Substitutions in a minibinder against membrane protein EE50

The target was membrane protein EE50 from an unclassified Proboscivirus, possibly a single domain of it.

Target sequence: MKLTHHTGNLKIFIYCCVFFIYIALNQQKGVMSIQTITRTNIRNESVSLGGNITFGVNASNYQMVAWMHNSSQIIVHWDGGKHRVTRPNVKSETPTHITILNAGFNDSGLYTLIVFTNLSSTKYFFLNVNGTDGI

Starting binder sequence: NALRELDSEAGLLREPVKSARRMIEFLEELIEEAERSGGPDAPAEIEKYRRYIREFQRELDAA

The predicted pose of the binder on its target:
């Protein structure tokens, strides 16, 4: 009778150890992913004033997509059937791409793409609108 | 040049936190809209948005 109780405690202890090892490994993976996104995976984009530019990623099987400008304005939202674009000079023919038309200086800045599957994935693009016209 | 790059990227390092907070706010707005509409899919949509909020909150807590 008491052996069954001690055996149950040993199983619980082993599962807890495996769980903590799993958490530690996932935390290391998570930290590496964040560092990659913020330090090396910021994509720089450039367009001349008045020009057009398209940028994004190739992705599939997403449930929802959002684009932000300067971490404040949601400019594109897609959620499986509804595709909303809130800026007149912005197009988004596929949810994971954005086209800036007739770019002005206020289109410069950070664009954040968030792609939602089972987990979210975030990608950063920094757009610089240059004052030299490309005529 | 490494110091100037770090200063420029230090300004950008706050952007993931701002983006996550704004996304949580947007997801809360979507929950409110789903609650107002009250359609047959609303409970499933709300649970989906709450799961995404928990993911972003965990990322903010780890930062």
């Amino acid at each position: 009778m008491k052996l069954t109780h001690h055996t149950g405690n040993l199983k619980i202890f082993i599962y807890c150890c495996v769980f903590f090892i799993y958490i530690a490994l996932n935390q290391q993976k998570g930290v590496m992913s964040i560092q990659t996104i913020t330090r090396t995976n910021i994509r720089n984009e450039s367009v001349s004033l008045g020009g057009n530019i398209t940028f994004g990623v190739n992705a599939s099987n997403y449930q929802m997509v959002a684009w932000m400008h300067n971490s404040s304005q949601i400019i594109v939202h897609w959620d499986g059937g509804k595709h909303r674009v809130t800026r007149p000079n912005v197009k988004s023919e596929t949810p994971t791409h954005i086209t800036i038309l007739n770019a002005g200086f206020n289109d410069s800045g950070l664009y954040t793409l968030i792609v939602f599957t089972n987990l979210s994935s975030t990608k950063y693009f920094f757009l610089n609108v240059n004052g030299t016209d490309g005529i | 040049n490494a110091l100037r790059e770090l200063d420029s990227e230090a300004g950008l390092l706050r952007e993931p936190v701002k983006s996550a907070r704004r996304m949580i706010e947007f997801l809360e707005e979507l929950i409110e809209e789903a609650e107002r509409s009250g359609g047959p899919d609303a409970p499933a949509e709300i649970e989906k948005y709450r799961r995404y909020i928990r993911e972003f909150q965990r990322e903010l807590d780890a930062a």

All structures and binding effects described here are computed predictions, and none was measured experimentally.

1. The first variant combined p.Leu30Phe and p.Phe56Trp, and predicted binding was greatly reduced from that of the starting design, which remained the working design. Binder Leu30 had rested against target His77, and binder Phe56 against target Ile114 and Phe116. Both replacements were bulkier and may have crowded the interface, but the variant could not be placed reliably enough to tell.

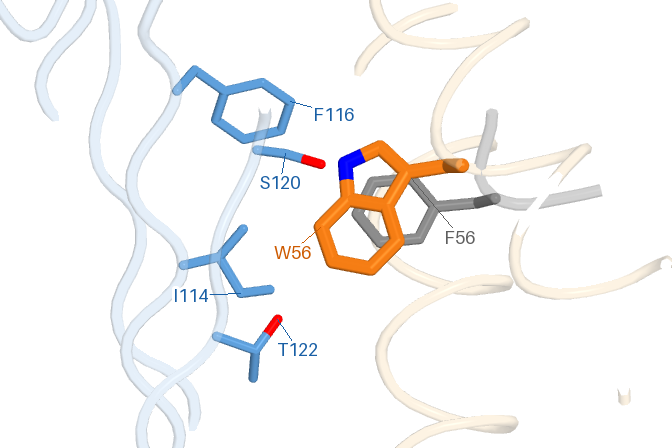
Close-up of p.Phe56Trp near target Ile114 and Phe116, with the old side chain in gray, the new one in orange and target residues in blue. In every panel, a dashed line is a polar contact in that particular model; the text goes by what most predictions agree on, which may be fewer bonds.

2. With p.Lys18Asn, p.Ser19Gln and p.Met23Leu, the binder was expected to be much weaker. Binder Gln19 kept serine's hydrogen bonds to target Ser71 and Thr112 and added one to Tyr124, but the binder shifted and its Asn18 only grazed target Ser71. Binder Met23 had lain across target Ala66, Met68, Ile114 and Phe116, whereas Leu23 reached only Ile114. Lost hydrophobic contact may have outweighed the added hydrogen bond.

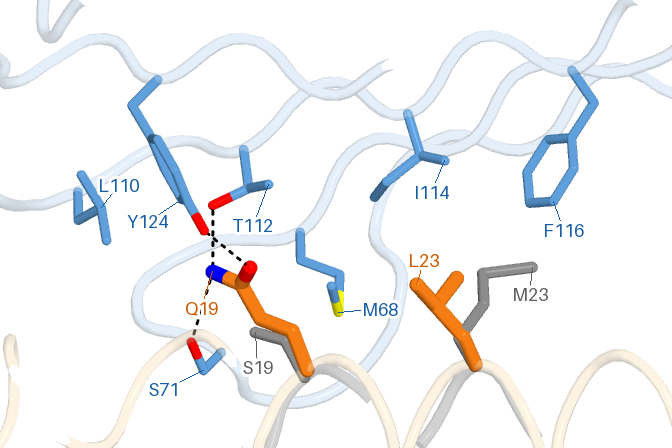
Close-up of p.Ser19Gln and p.Met23Leu near target Ser71, Thr112 and Ile114, with the old binder overlaid on the new pose.

3. The variant carrying p.Leu6Ala, p.Ser19Phe and p.Arg22Lys was a far poorer predicted binder. No dependable binding arrangement emerged. Binder Arg22 had lain against target Met68 and Ser72 and hydrogen-bonded to the Ser72 backbone, which the shorter lysine might not reproduce. A phenyl ring may also have been too large for serine's place, while binder Leu6 had made no lasting contact.

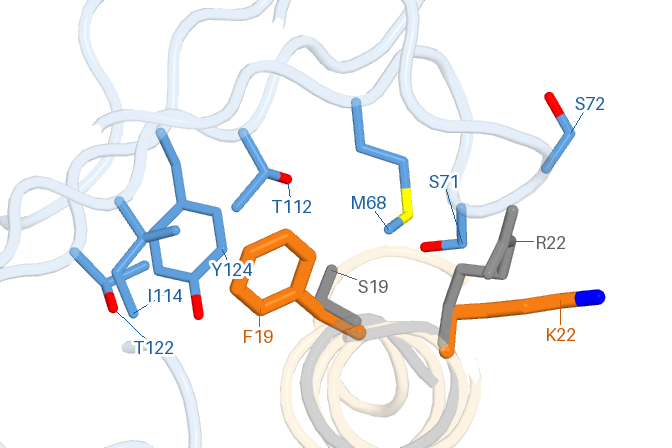
Close-up of p.Ser19Phe and p.Arg22Lys near target Met68, Ser71, Ser72 and Thr112.

4. Together, p.Lys18Thr, p.Leu30His, p.Tyr49Phe and p.Tyr52Val reduced predicted binding sharply. Binder Tyr52 had hydrogen-bonded to target Gln63 and the Thr117 backbone while covering Met64 and Phe116. Valine is short and has no side-chain group for such bonds. However, the other changes also bordered the target, and with the variant's position uncertain, no cause could be singled out.

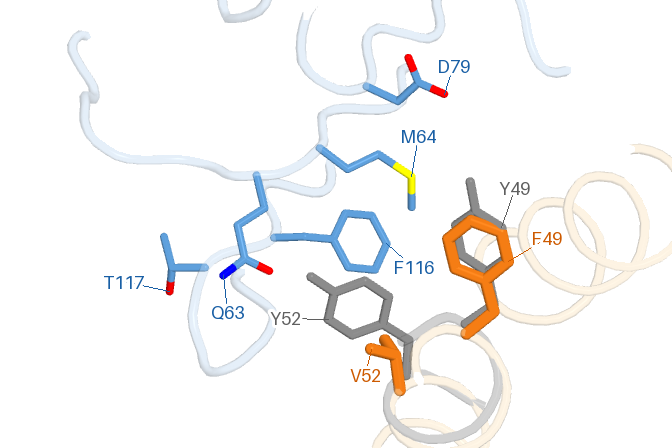
Close-up of p.Tyr52Val and p.Tyr49Phe near target Gln63, Met64 and Phe116, with the variant overlaid on the earlier pose.

5. Next came p.Met23Val with p.Tyr52Ser, and predicted binding was heavily reduced. Binder Val23 touched only target Met64 in place of methionine's broad hydrophobic patch, and binder Ser52 held no persistent contact. The binder moved and gained a salt bridge from its Glu45 to target Lys82, which apparently could not compensate for shrinking both side chains.

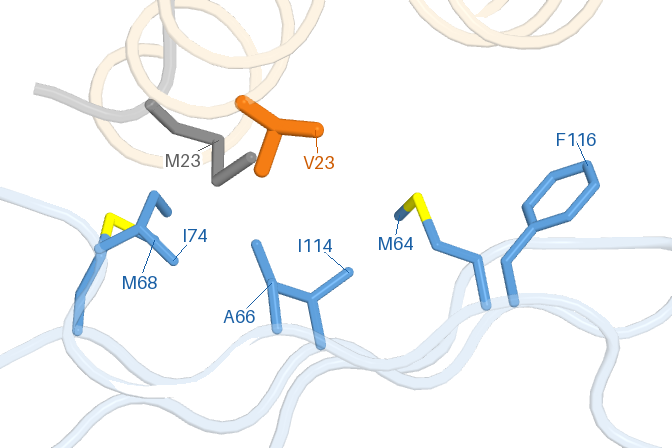
Close-up of p.Met23Val near target Met64, Ala66, Met68, Ile114 and Phe116.

6. The substitutions p.Glu15Phe, p.Phe26Val and p.Leu27Phe gave a much poorer predicted binder. Binder Glu15 had hydrogen-bonded to target Ser71, and the ring of binder Phe26 had met target Ile74 and His77. Losing that ring, or adding bulk where binder Leu27 skimmed target Met64, could have spoiled the fit, although there was no trustworthy complex to inspect.

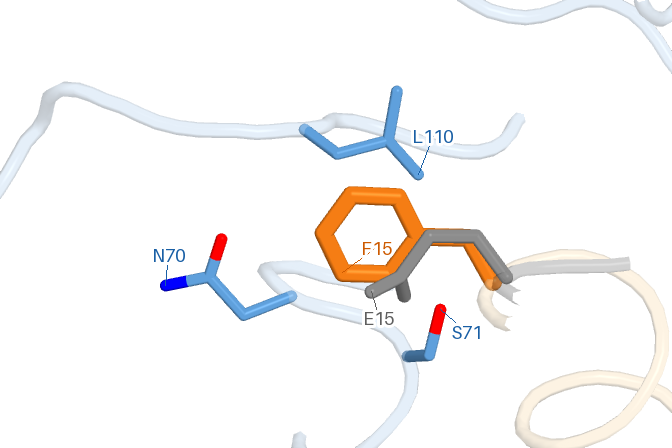
Close-up of p.Glu15Phe near target Asn70, Ser71 and Leu110, with the variant overlaid on the earlier pose.

7. After p.Glu9Asp, p.Phe26His and p.Glu55Phe, predicted binding was essentially unchanged, and the starting design was kept. Binder Asp9 formed a salt bridge with target Arg39, and binder His26 retained the old ring's contacts while hydrogen-bonding to target His77. Binder Phe55 spread over target Phe116, Leu119 and Ser120 but gave up glutamate's bond to the Ser120 backbone. Hydrogen bonds from binder Glu15 and Ser19 were also lost, so gains and losses may have cancelled.

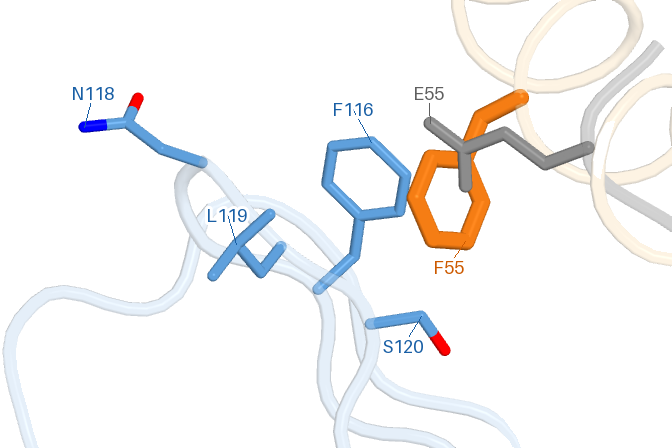
Close-up of p.Glu55Phe near target Phe116, Leu119 and Ser120.

8. A variant with p.Phe26Arg, p.Leu27Thr and p.Glu59Asp was expected to be a far weaker binder. Its placement was unresolved. Binder Leu27 and Glu59 had made only marginal contact, so suspicion fell on exchanging the ring beside target Ile74 and His77 for a flexible, charged chain, though that substitution was not tested alone.

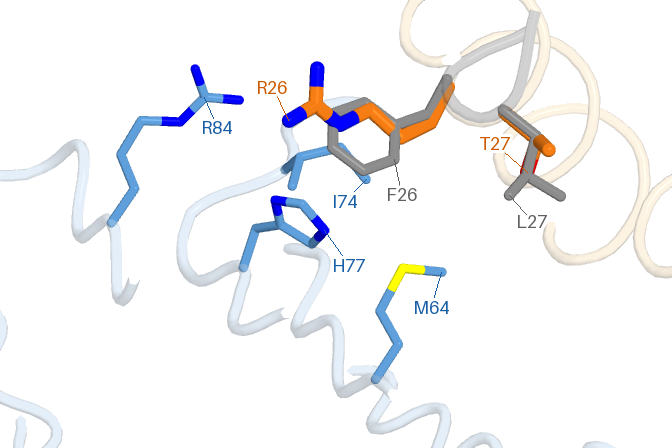
Close-up of p.Phe26Arg and p.Leu27Thr near target Met64, Ile74 and His77, with the variant overlaid on the earlier pose.

9. Pairing p.Ser19Ile with p.Phe56Thr improved predicted binding, and this became the working design. Binder Ile19 traded serine's hydrogen bonds for close contact with target Met68, Ser71, Thr112 and Tyr124. That partly nonpolar site plausibly suited a compact hydrophobic group better than the glutamine or phenylalanine tried earlier. Binder Thr56 no longer engaged the target, and a salt bridge appeared between binder Glu33 and target Arg84. Each substitution's share of the gain was unknown.

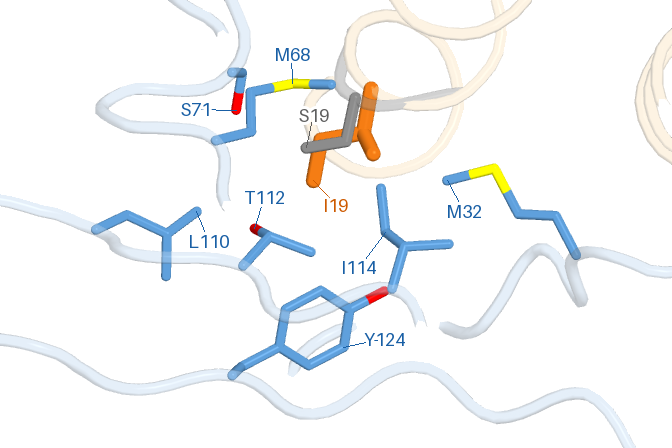
Close-up of p.Ser19Ile near target Met68, Ser71, Thr112 and Tyr124.

10. Adding p.Glu15Asp, p.Lys18Met, p.Arg22Lys and p.Leu30Val greatly reduced predicted binding. The modelling did not settle on a credible complex. Binder Glu15, Lys18 and Arg22 had together held the target loop at Ser71 and Ser72, and changing them all may have loosened that grip. As in variant 3, lysine at binder position 22 accompanied a large loss without being isolated.

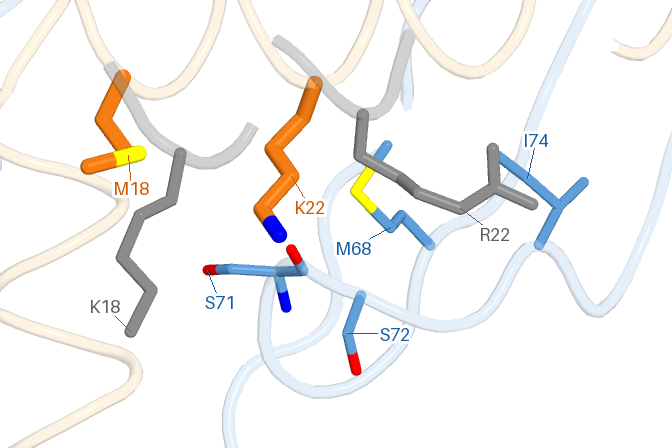
Close-up of p.Arg22Lys and p.Lys18Met near target Met68, Ser71 and Ser72, with the variant overlaid on the earlier pose.

11. The combination of p.Gly39Arg, p.Glu55Leu and p.Glu59Asp was a better predicted binder and was carried forward. In a shifted pose, binder Leu55 made hydrophobic contact with target Leu119, whereas Glu55 had by then only brushed target Val31. Binder Asp59 hydrogen-bonded to target Ser120, leaving glutamate's contacts with Ser33 and Ile34, and binder Phe26 gained target Met64. These gains presumably outweighed any repulsion between the new binder Arg39 and target Lys82.

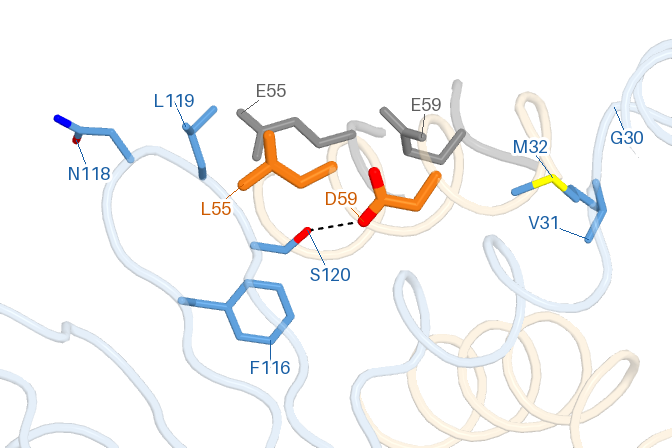
Close-up of p.Glu59Asp and p.Glu55Leu near target Val31, Leu119 and Ser120.

12. Predicted binding held level with p.Glu15Val, p.Glu45Lys and p.Tyr52Phe, so they were not adopted. Binder Val15 lost the hydrogen bond to target Ser71 and met Ile37 instead, while binder Lys45 stayed clear of the target. Binder Phe52 still covered target Met64 and Phe116 without tyrosine's hydrogen bond to Gln63. Both bonds seemed dispensable here, perhaps offset by new contacts such as binder Leu6 against target Phe126.

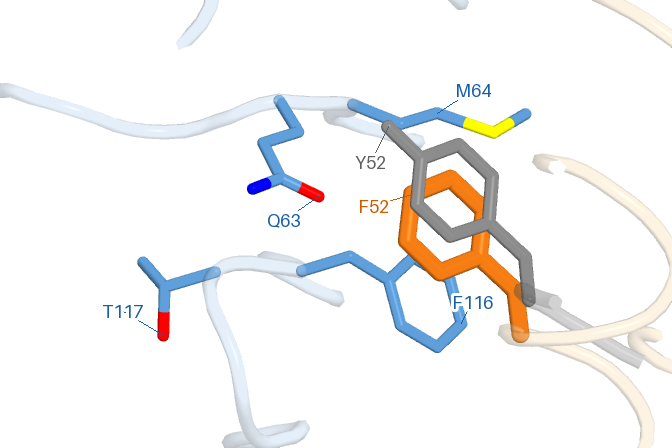
Close-up of p.Tyr52Phe near target Gln63, Met64 and Phe116.

13. The set p.Arg4Glu, p.Leu30Val and p.Leu55Ala left predicted binding about the same, and the working design stood. Binder position 4 remained out of contact, while the smaller Val30 and Ala55 loosened their hold on target His77 and Leu119, respectively. The binder repositioned, and its Tyr49 hydrogen-bonded to target His77, possibly compensating. Neither leucine appeared indispensable.

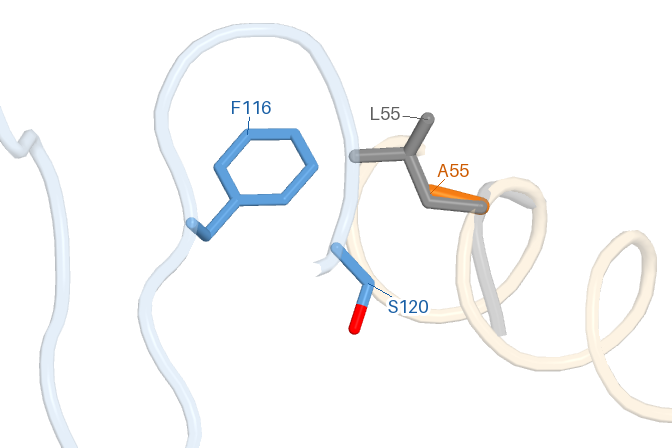
Close-up of p.Leu55Ala near target Phe116 and Ser120, with the old binder overlaid on the new pose.

14. With p.Leu13Arg, p.Pro16Glu and p.Tyr52Asn, the binder was expected to be stronger, and it became the working design. Binder Arg13 made no lasting contact, while Glu16 lay against target Thr36. Removing a proline may also have steadied the binder's second helix. Binder Asn52 preserved the hydrogen bond to target Gln63 and contact with Phe116, which serine had not managed, so a ring was evidently optional there. Binder Leu3 and Leu6 also gained contact with target Phe126.

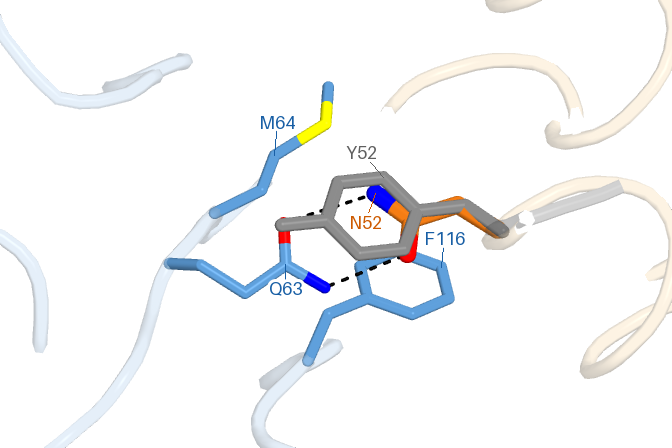
Close-up of p.Tyr52Asn near target Gln63, Met64 and Phe116, with the old binder overlaid on the new pose.

15. Introducing p.Phe26Tyr, p.Asn52Trp and p.Arg58Tyr produced a poorer predicted binder. Binder Tyr26 hydrogen-bonded to target His77 but left Met64, and binder Trp52 exchanged the bond to target Gln63 for one to the Thr117 backbone. Binder Tyr58 lost arginine's bond to target Gln28. The larger rings may have displaced their neighbours, since binder Met23 lost target Ala66 and binder Leu27 lost target Met64.

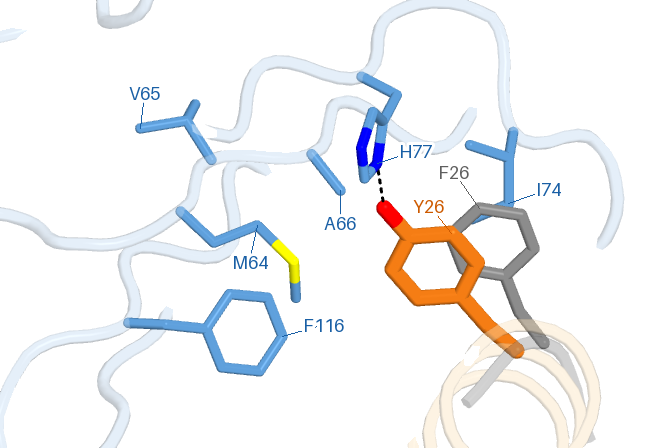
Close-up of p.Phe26Tyr near target Met64, Ala66, Ile74 and His77.

16. For p.Leu3Ile with p.Arg51Phe, predicted binding was effectively unchanged, and neither was kept. Binder Ile3 touched target Phe126 as leucine had. Binder Phe51 rested on target Asn118 instead of hydrogen-bonding to the Thr117 backbone, apparently an even trade.

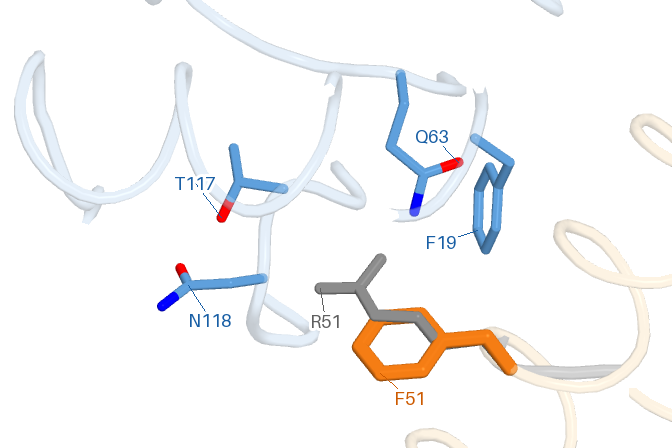
Close-up of p.Arg51Phe near target Gln63, Thr117 and Asn118, with the old binder overlaid on the new pose.

17. The substitutions p.Ala2Ile, p.Leu3Lys, p.Ala20Phe and p.Lys48Met improved predicted binding and entered the working design. Binder Ile2 reached target Asn70 and Leu110, plausibly extending the nonpolar contact, while binder Lys3 stayed against target Phe126. Binder Phe20 only skimmed target Thr122 and Tyr124. Binder Met48 remained against target Gln63 without lysine's backbone hydrogen bond. Nearby, binder Arg51 replaced Asn52 as hydrogen-bond partner to target Gln63, and binder Tyr49 bonded to target Lys82. No single change could be credited.

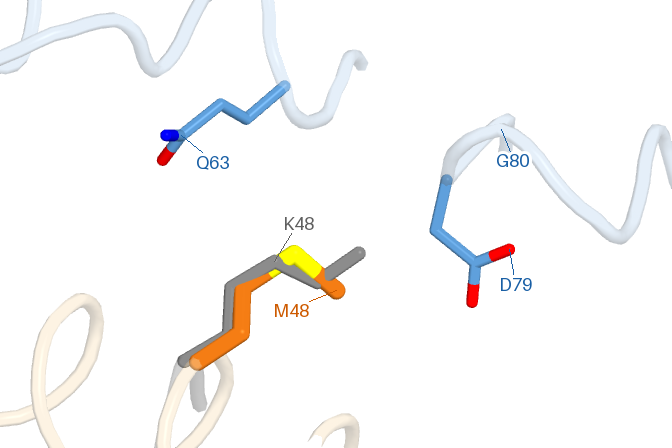
Close-up of p.Lys48Met near target Gln63, Asp79 and Gly80.

18. A variant bearing p.Glu15Val, p.Asn52Phe and p.Arg58Gln was a comparable predicted binder and did not replace the working design. Binder Val15 again gave up the bond to target Ser71, while binder Phe52 added target Gln63 and Met64 to its contact with Phe116. Binder position 58 had no stable contact either way. The extra packing may have balanced the lost bond and a close approach of like charges, binder Glu45 and target Asp79.

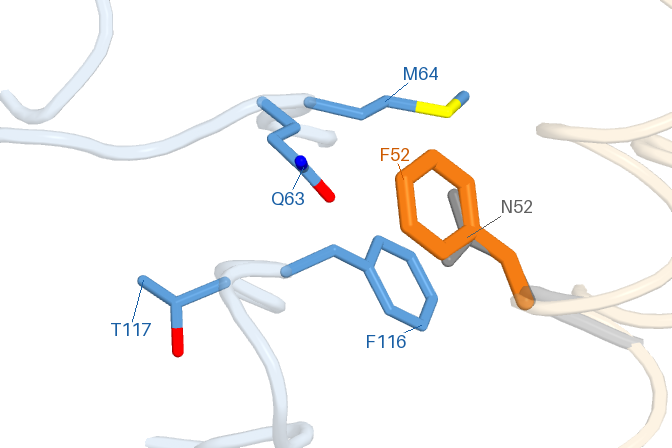
Close-up of p.Asn52Phe near target Gln63, Met64 and Phe116.

19. With p.Glu15Lys, p.Tyr49Arg and p.Arg51Gln, predicted binding was reduced by a wide margin. Binder Lys15 still hydrogen-bonded to target Ser71. Binder Arg49 formed a salt bridge with target Asp79 but lost tyrosine's contact with Met64 and bond to Lys82. Binder Gln51 retained none of arginine's bonds to target Gln63 and the Thr117 and Asn118 backbones. The binder shifted, and its Ile2 and Glu16 lost contacts too, suggesting that the salt bridge could not replace this network.

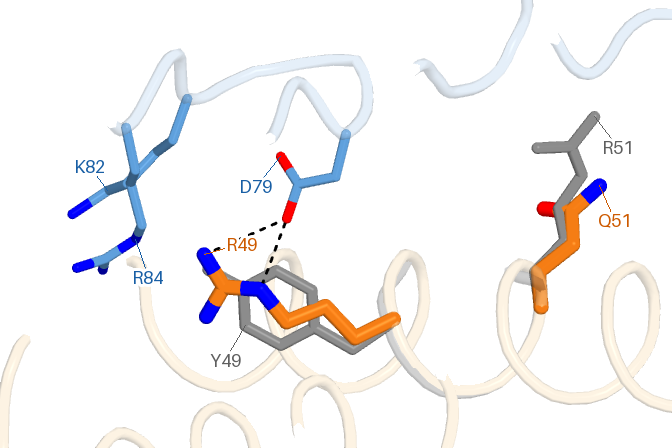
Close-up of p.Tyr49Arg and p.Arg51Gln near target Asp79, Lys82 and Arg84, with the old binder overlaid on the new pose.

The best design overall was variant 17, which also inherited the substitutions of variants 9, 11 and 14. It was a far better predicted binder than the starting design, with a confidently modelled interface.

Final binder sequence: NIKRELDSEAGLRREEVKIFRRMIEFLEELIEEAERSGRPDAPAEIEMYRRNIRLTQRDLDAA

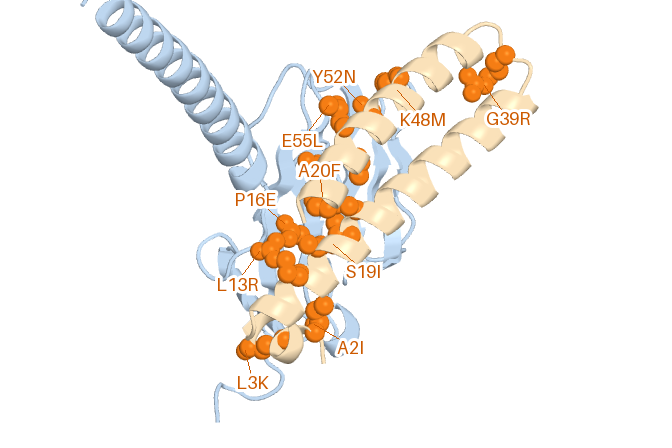
The whole final complex, with the target in pale blue, the binder in pale orange and side chains that differ from the start as orange spheres.

For this target, the predictions favored a hydrophobic centre on the binder's second helix. A compact isoleucine at binder position 19 lay against target Met68, Thr112 and Tyr124, a long methionine at 23 against Ala66, Ile114 and Phe116, and a modest ring at 26 against Met64, Ile74 and His77. Nonpolar binder residues at 2 and 6 extended the contact to target Leu110 and Phe126.

Around this centre, the predictions favored polar side chains with suitable reach. Binder Arg22 bonded to the target Ser72 backbone, binder Tyr49 to target Asp79 and Lys82, and binder Asp59 to target Ser120. Binder Arg51 held target Gln63 and the loop at Thr117, although phenylalanine was tolerated there in an earlier design. There was also latitude at binder position 15 (glutamate or valine), 52 (asparagine or phenylalanine) and 55 (leucine or alanine).

The predictions argued against branched replacements for binder Met23, lysine for Arg22, loss of the ring at 26, valine or serine at 52, and replacing Tyr49 and Arg51 together. Because every variant carried several substitutions, these preferences remained inferences from combinations.